The target was a DNA-binding transcriptional regulator of the AcrR family, possibly represented here by a single domain. The binding site was a largely helical surface that included a stretch of loop and mixed hydrophobic side chains with charged and polar ones. All structures and binding effects described here came from computation, and none was measured.

Target sequence: MTRRTVSSRIGGRLPGVSHPRRPDPARRSERSRRAVLAAARELVTELGYAKVSIEAIAARAGVGKQTIYRWWPSKGAVIFDSFLELSEGGDGVRLPDTGDLEADLKTVMRATVAEFADPAFEAPIRALNLEIVGDPALAALYREKLAAPVDEAKKERLRSAQRAGQLAADADLDLVLEVLYAPLHQRWLHRAGPLTPEYADALVEAALRAFAP

The starting design was a 93-residue minibinder: MAAAADIAAFLAFLERRVDSFEGLDHSFAYAQLQQYVRIYLFAYLLSAGDDPAPRRDTVRKFEEIDRLLRDYRRGGEPFDRRRFRSRLAEIVR

Folding the sequences together gives this model.
Amino acid sequence: MTRRTVSSRIGGRLPGVSHPRRPDPARRSERSRRAVLAAARELVTELGYAKVSIEAIAARAGVGKQTIYRWWPSKGAVIFDSFLELSEGGDGVRLPDTGDLEADLKTVMRATVAEFADPAFEAPIRALNLEIVGDPALAALYREKLAAPVDEAKKERLRSAQRAGQLAADADLDLVLEVLYAPLHQRWLHRAGPLTPEYADALVEAALRAFAP
Amino acid sequence: MAAAADIAAFLAFLERRVDSFEGLDHSFAYAQLQQYVRIYLFAYLLSAGDDPAPRRDTVRKFEEIDRLLRDYRRGGEPFDRRRFRSRLAEIVR
Repeated sequence: MTRRTVSSRIGGRLPGVSHPRRPDPARRSERSRRAVLAAARELVTELGYAKVSIEAIAARAGVGKQTIYRWWPSKGAVIFDSFLELSEGGDGVRLPDTGDLEADLKTVMRATVAEFADPAFEAPIRALNLEIVGDPALAALYREKLAAPVDEAKKERLRSAQRAGQLAADADLDLVLEVLYAPLHQRWLHRAGPLTPEYADALVEAALRAFAP
Repeated sequence: MAAAADIAAFLAFLERRVDSFEGLDHSFAYAQLQQYVRIYLFAYLLSAGDDPAPRRDTVRKFEEIDRLLRDYRRGGEPFDRRRFRSRLAEIVR
């Protein structure tokens, strides 16, 4: 889940009435956040990941280090987030909804196993997972900014199935997703077996039996 | 050290994924492709060498691909595999 670490408002008390010309504190905070992200993106492009420091980002953005740490506890987190800001847009992601939950989930899960079986995708994802293991803040950003919109689309498809009587009305949708994806992740992570369309189908069938209406 | 994202390998992967999204909603396909672009870019930055010129060029290309996917997703354009591949080739060159 995406989470902003900023919640503080710095409000100096001014005598008299001076507030008409002041920017909204939330808007000023957002400008500073964007300046930090722009600085991080510029510096990592100029210097490379290893040579960027929080100190350099703060200096380039014109803020103090503690301002950055309020939003991002680590260098990896701020640099990663700086590239997520490149793609602004609505979260209009929708899974297929043909009215047949089993078929729709099999379509999505077959695509997923094909991704993890593909060396051009699998290798970068494995590298990212190694970084995530060592950096909880980076892991949180990955979940919040990359995984969560897709996960929410998956849950909306599952809610549609609940409304149609194809999935138990009281099913814990986070648990349904865990049952679908955790075995795939374990197999991939430990190189414990092939990632095939048949495996994807078997996961869907097992999850649907477990959460039958 | 991670096996770095390679823009040529990334483009080949995108083309394979585009082919596998036949029959799916365009918004889902483009959103998935955008996710892949962001993952590849970050993995690339983790392992990129010290020379800023190829790094700047690679970052620019990934950013342009991300913008293309965003624009297609927002524009509601019917998916056209040939046109998409042609635009990718232009961005890379």

Helix 2 of the binder ran through the center of the site, near target Phe83, Phe121 and Leu128. Helix 1 lay beside target Asp118, and helix 3 reached toward target Thr45 and Leu86. Each mutant was built on the best design so far and compared with it.

The first mutant, Q32K, was predicted to bind more tightly than the starting design. Binder Gln32, in helix 2, had only grazed target Glu115 and Val150, whereas lysine formed a salt bridge with Glu115. Placing a positive charge beside this acidic side chain probably accounted for the gain. Q32K was carried forward.

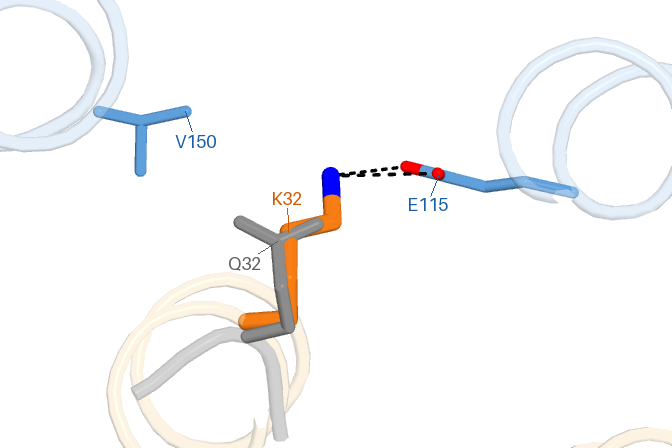
Q32K near target Glu115 and Val150, with the old side chain in gray, the new one in orange and target residues in blue. Here and below, any dashes link polar atoms that lie close in one sampled model; a bond that most other predictions lack is treated as absent in the text.

The predicted effect of L45W was negative. Binder Leu45, in helix 2, rested against target Val44 and Phe83, and tryptophan kept these contacts while also reaching Ile79. However, binder Arg55 lost its hydrogen bond to the backbone of target Val44. The bulky indole may have disturbed this neighboring interaction, and leucine was retained.

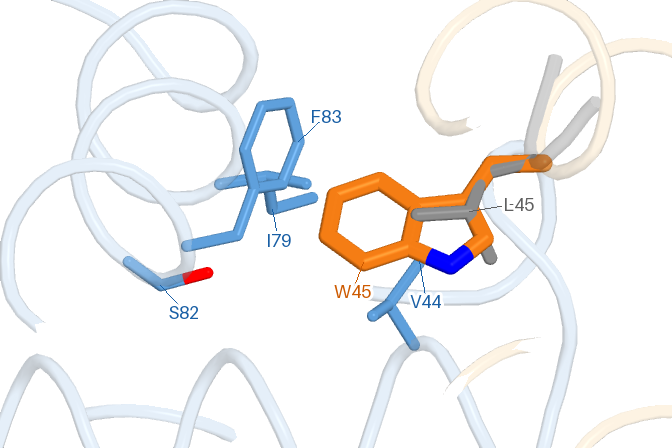
L45W with target Val44, Ile79, Ser82 and Phe83.

F28D also underperformed in silico. Binder Phe28, early in helix 2, lay against target Val93, Arg94, Leu95 and Val150. Aspartate formed a salt bridge with Arg94 and a hydrogen bond to its backbone, but no longer reached Leu95 or Val150. Binder Ser27 and Ala31 also lost contacts with the same target loop. The new polar interactions apparently could not replace an aromatic ring covering a hydrophobic patch.

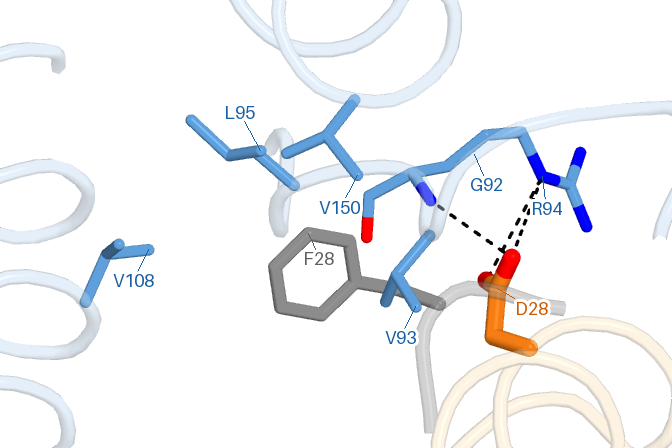
F28D with target Val93, Arg94, Leu95 and Val150.

Q34E left predicted affinity about the same. Binder Gln34, in helix 2, made only marginal contact with target Ser87, and glutamate had no stable partner. Binder Arg74 gained a hydrogen bond to Ser87, while binder Tyr40 lost its contacts with target Phe121. These changes may have offset each other, and the mutation was not kept.

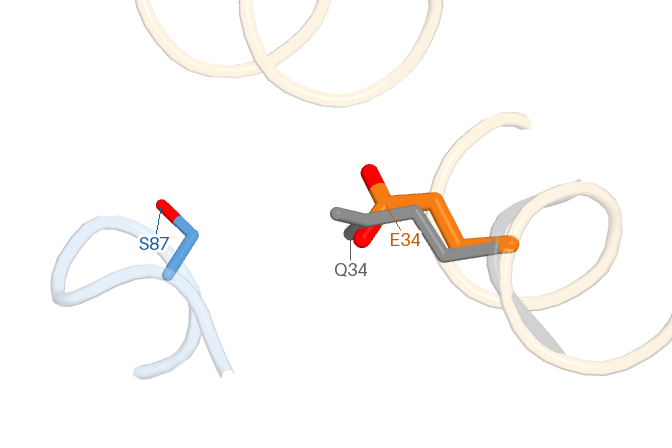
Q34E beside target Ser87.

E63L was computed to be favorable. Binder Glu63, in helix 3, had formed a salt bridge with target Arg41 while lying against target Phe83. Leucine gave up the salt bridge but packed against both Phe83 and Leu86, and binder Phe42 and Leu46 gained hydrophobic contacts as well. A nonpolar side chain probably suited this surface better than a carboxylate, which is costly to shield from water. Q32K+E63L became the best design so far.

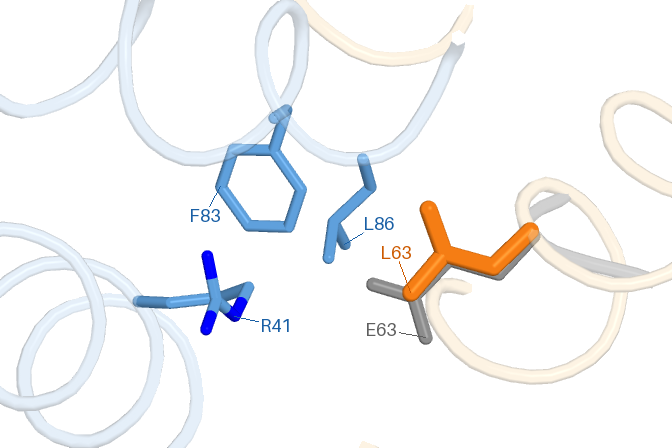
E63L with target Arg41, Phe83 and Leu86.

With R56H, predicted affinity was much lower. Both arginine and histidine at this helix 3 position touched target Thr45, so the direct contact did not explain the drop. The adjacent binder Arg55, however, lost its hydrogen bonds to the backbone of target Thr45 and Glu46, and binder Leu45 separated from target Val44. Arg56 may therefore have helped hold its neighbors in place.

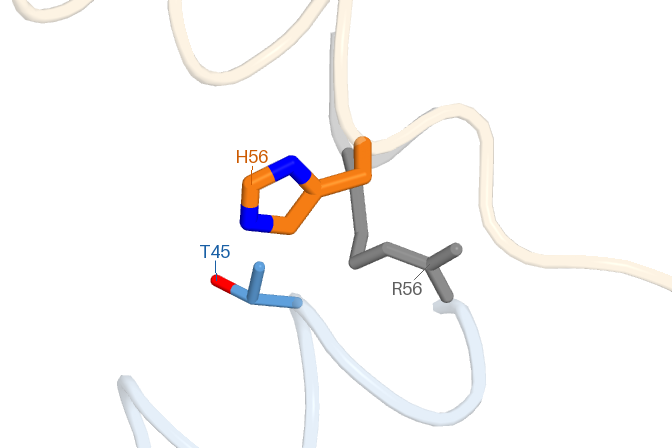
R56H beside target Thr45.

R55K was predicted to bind far more weakly. Binder Arg55, in helix 3, hydrogen-bonded to the backbone of target Val44, Thr45 and Glu46 at the end of a helix, and packed against Thr45 and Gly48. Lysine kept the charge but made no lasting contact with the target. This suggested a need for the broad guanidinium group, which can donate hydrogen bonds to several carbonyl oxygens at once.

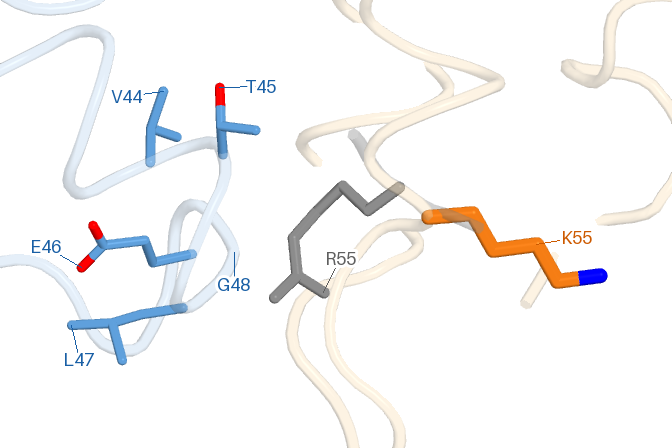
R55K with target residues Val44 through Gly48.

D66Y underperformed the best design so far in silico. Binder Asp66, in helix 3, hydrogen-bonded to target Ser87. Tyrosine did so too, and added packing against Leu86 and Ser87. Elsewhere, some contacts were gained, but binder Ser27 lost hydrogen bonds to the backbone of target Gly92 and Arg94, as did binder Gln35 to target Leu146. Accommodating the ring may have loosened the fit of helix 2.

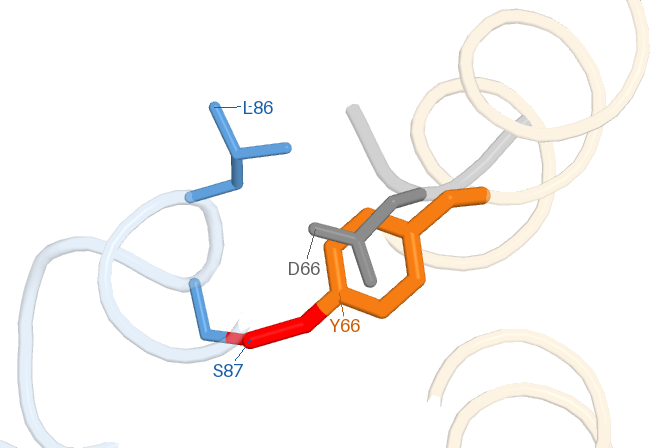
D66Y with target Leu86 and Ser87.

The predicted effect of R55Q was strongly negative. Glutamine touched target Gly48 and hydrogen-bonded to the backbone of Tyr49, but the bonds arginine had made to Val44, Thr45 and Glu46 were gone. Binder Phe42, Leu45 and Leu46 each lost a packing contact too. Neither lysine's charge nor glutamine's amide reproduced the arginine network, supporting the inference that its reach and geometry mattered.

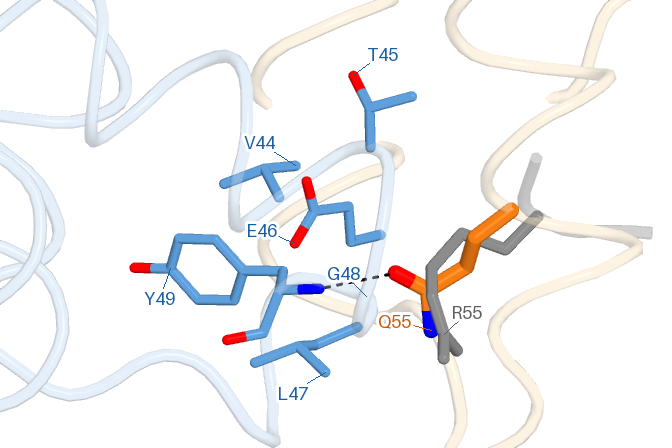
R55Q with target residues Val44 through Tyr49.

For R16F, the predicted effect was neutral. Binder Arg16, in helix 1, formed a salt bridge with target Asp118, while phenylalanine found no consistent contact. The bridge seemed to contribute little, perhaps because it lay at the edge of the interface, where water competes for charged groups. Arginine stayed in the design.

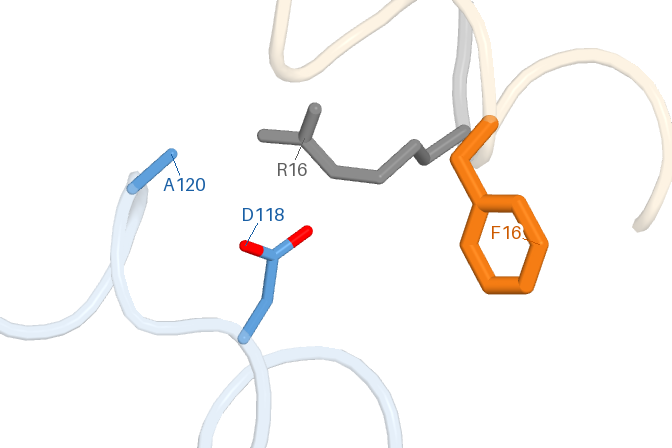
R16F near target Asp118 and Ala120.

F42L performed about as well in silico as the best design so far. Binder Phe42, in helix 2, sat among target Phe80, Phe83, Leu84 and Leu128. Leucine kept all of these except Phe83, and binder Ile39 gained contact with Leu128. An aliphatic side chain thus appeared adequate for this hydrophobic pocket, but offered no advantage and was not adopted.

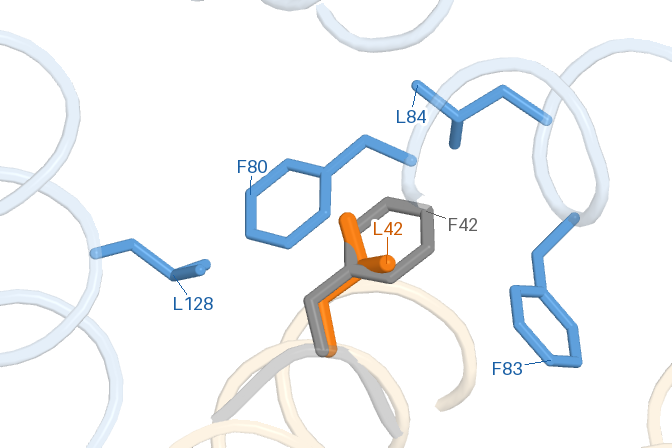
F42L among target Phe80, Phe83, Leu84 and Leu128.

Predicted affinity was essentially unchanged by R74K. Binder Arg74, in helix 3, formed a salt bridge with Glu88 in a target loop, whereas lysine did not engage the target steadily. Binder Phe42 also exchanged some of its packing partners. Like the Arg16 bridge, this peripheral ion pair appeared dispensable. The mutation was set aside.

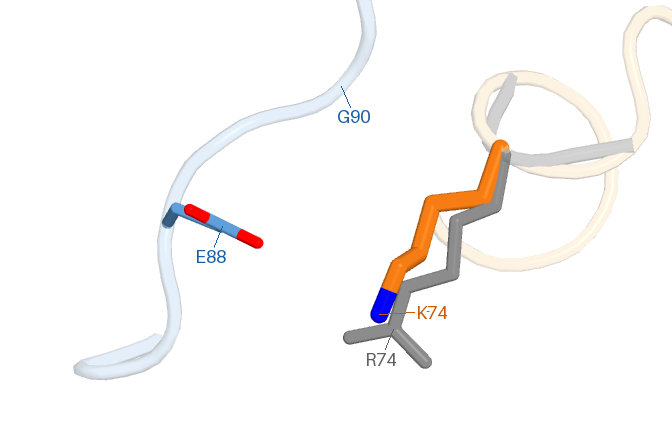
R74K near target Glu88 and Gly90.

R38Q outperformed the best design so far in silico. Binder Arg38, in helix 2, lay against target Leu84 and Leu146 and hydrogen-bonded to Ser87. Glutamine packed against these same residues and Phe83, while the hydrogen bond to Ser87 passed to binder Gln34. Binder Gln35 also gained packing with target Leu146. A shorter, neutral side chain plausibly fitted these mostly nonpolar surroundings better than a charged one. The best design so far became Q32K+E63L+R38Q.

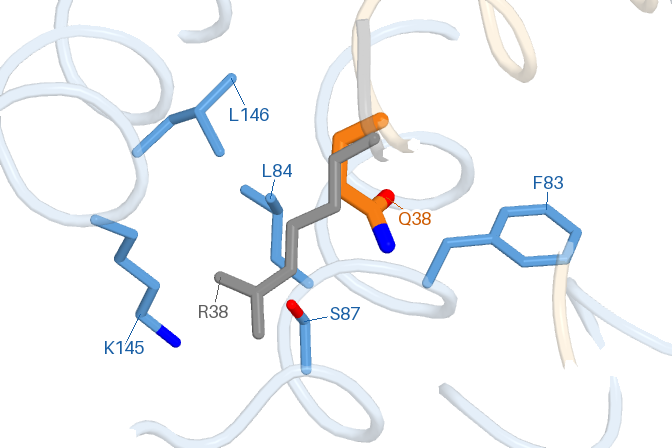
R38Q with target Phe83, Leu84, Ser87, Lys145 and Leu146.

A3E was computed to be neutral and was not carried forward. Binder Ala3, in the N-terminal loop, only brushed target Ala123, and glutamate made no persistent contact. The added charge presumably remained in solvent.

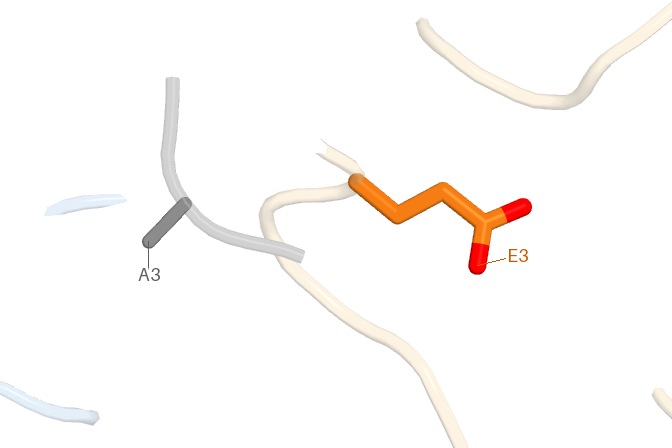
A3E, with the old binder laid onto the new pose and no target residue close enough to be drawn.

L41K was computed to be unfavorable. Binder Leu41, in helix 2, packed against target Phe83, which lysine scarcely reached. The binder also shifted on the target, gaining some contacts but losing those of binder Arg17, Leu24 and Asp25 with target Glu115, Pro96 and Arg94, respectively. A charged side chain was probably a poor partner for the aromatic ring, although the shift made the cause harder to localize.

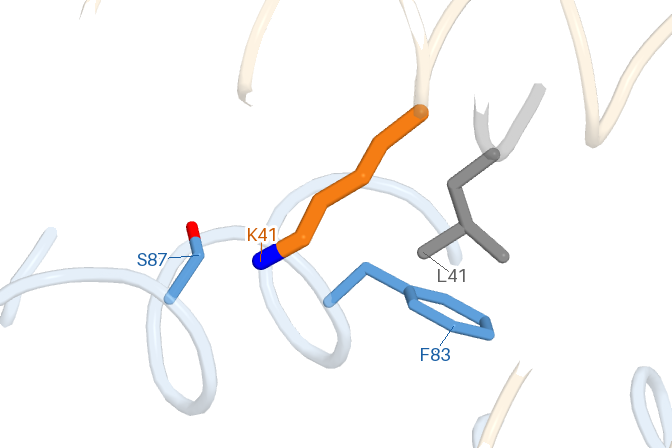
L41K with target Phe83 and Ser87.

A5I was predicted to bind about as tightly as the best design so far. Binder Ala5, in the N-terminal loop, made only a glancing contact with target Pro124. Isoleucine packed against both Ala123 and Pro124, while binder Phe42 lost contact with target Glu131. Extra packing from a possibly flexible terminus seemed to be worth little, and alanine was kept.

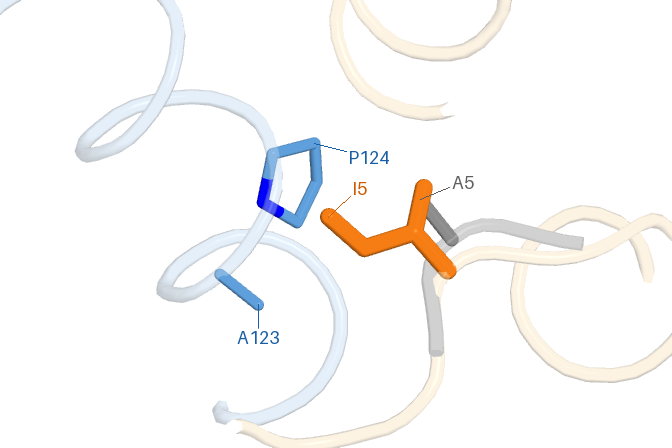
A5I with target Ala123 and Pro124.

S20V had no appreciable predicted effect. Serine and valine at this helix 1 position both lay at the limit of contact with target Ala111, and binder Leu24 lost its packing with target Pro96. Valine was probably too distant to bury useful hydrophobic surface, and it was not retained.

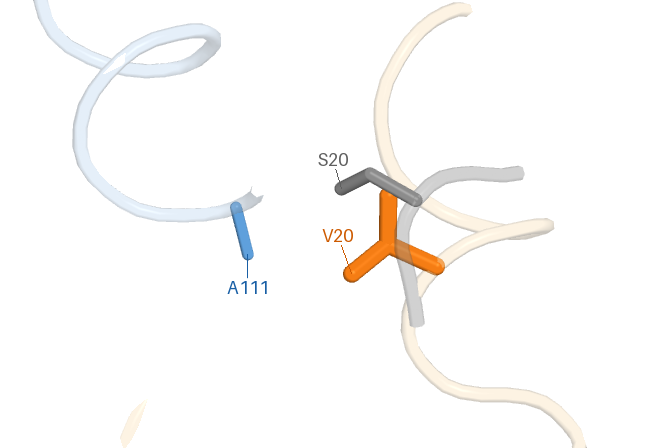
S20V near target Ala111.

F13Y lowered predicted affinity. Binder Phe13, in helix 1, packed against target Asp118, Ala120 and Phe121, and tyrosine touched the same residues. The only contact lost was a distant one, between binder Leu46 and target Ala127, so the contacts did not clearly explain the result. The added hydroxyl may have been partly buried without a hydrogen-bonding partner.

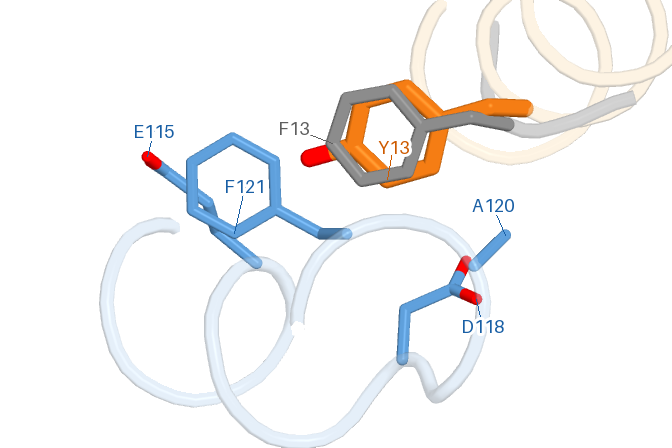
F13Y with target Glu115, Asp118, Ala120 and Phe121.

The best design overall was Q32K+E63L+R38Q. It was predicted to bind far more tightly than the starting design, and its interface was modelled with confidence.

Final sequence: MAAAADIAAFLAFLERRVDSFEGLDHSFAYAKLQQYVQIYLFAYLLSAGDDPAPRRDTVRKFLEIDRLLRDYRRGGEPFDRRRFRSRLAEIVR

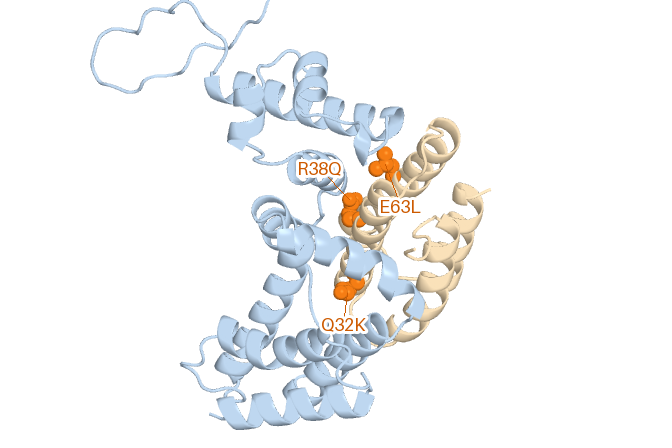
The final complex, with the target in pale blue, the binder in pale orange and the side chains that differ from the start as orange spheres.

Taken together, the predictions favored a hydrophobic center with specific polar anchors around it. Target Phe83 and its neighbors were best matched by leucine at binder positions 41, 45 and 63, neutral glutamine at 38, and phenylalanine or leucine at 42. Binder Phe28 covered target Val93, Leu95 and Val150, and binder Phe13 lay against target Phe121. Binder Tyr36, Ile39 and Tyr40 also packed around Phe121, but were never varied. The favored polar features were binder Lys32 opposite target Glu115, binder Asp66 beside target Ser87 and, above all, binder Arg55 against the backbone of target Val44 to Glu46, with Arg56 next to it.

The predictions argued against replacing either of these arginines, placing charge at binder positions 28, 38, 41 or 63, introducing large rings at 45 or 66, and adding a hydroxyl to Phe13. The substitutions tried at peripheral binder positions 3, 5, 16, 20, 34 and 74 made little computed difference, even when they removed a salt bridge or added packing.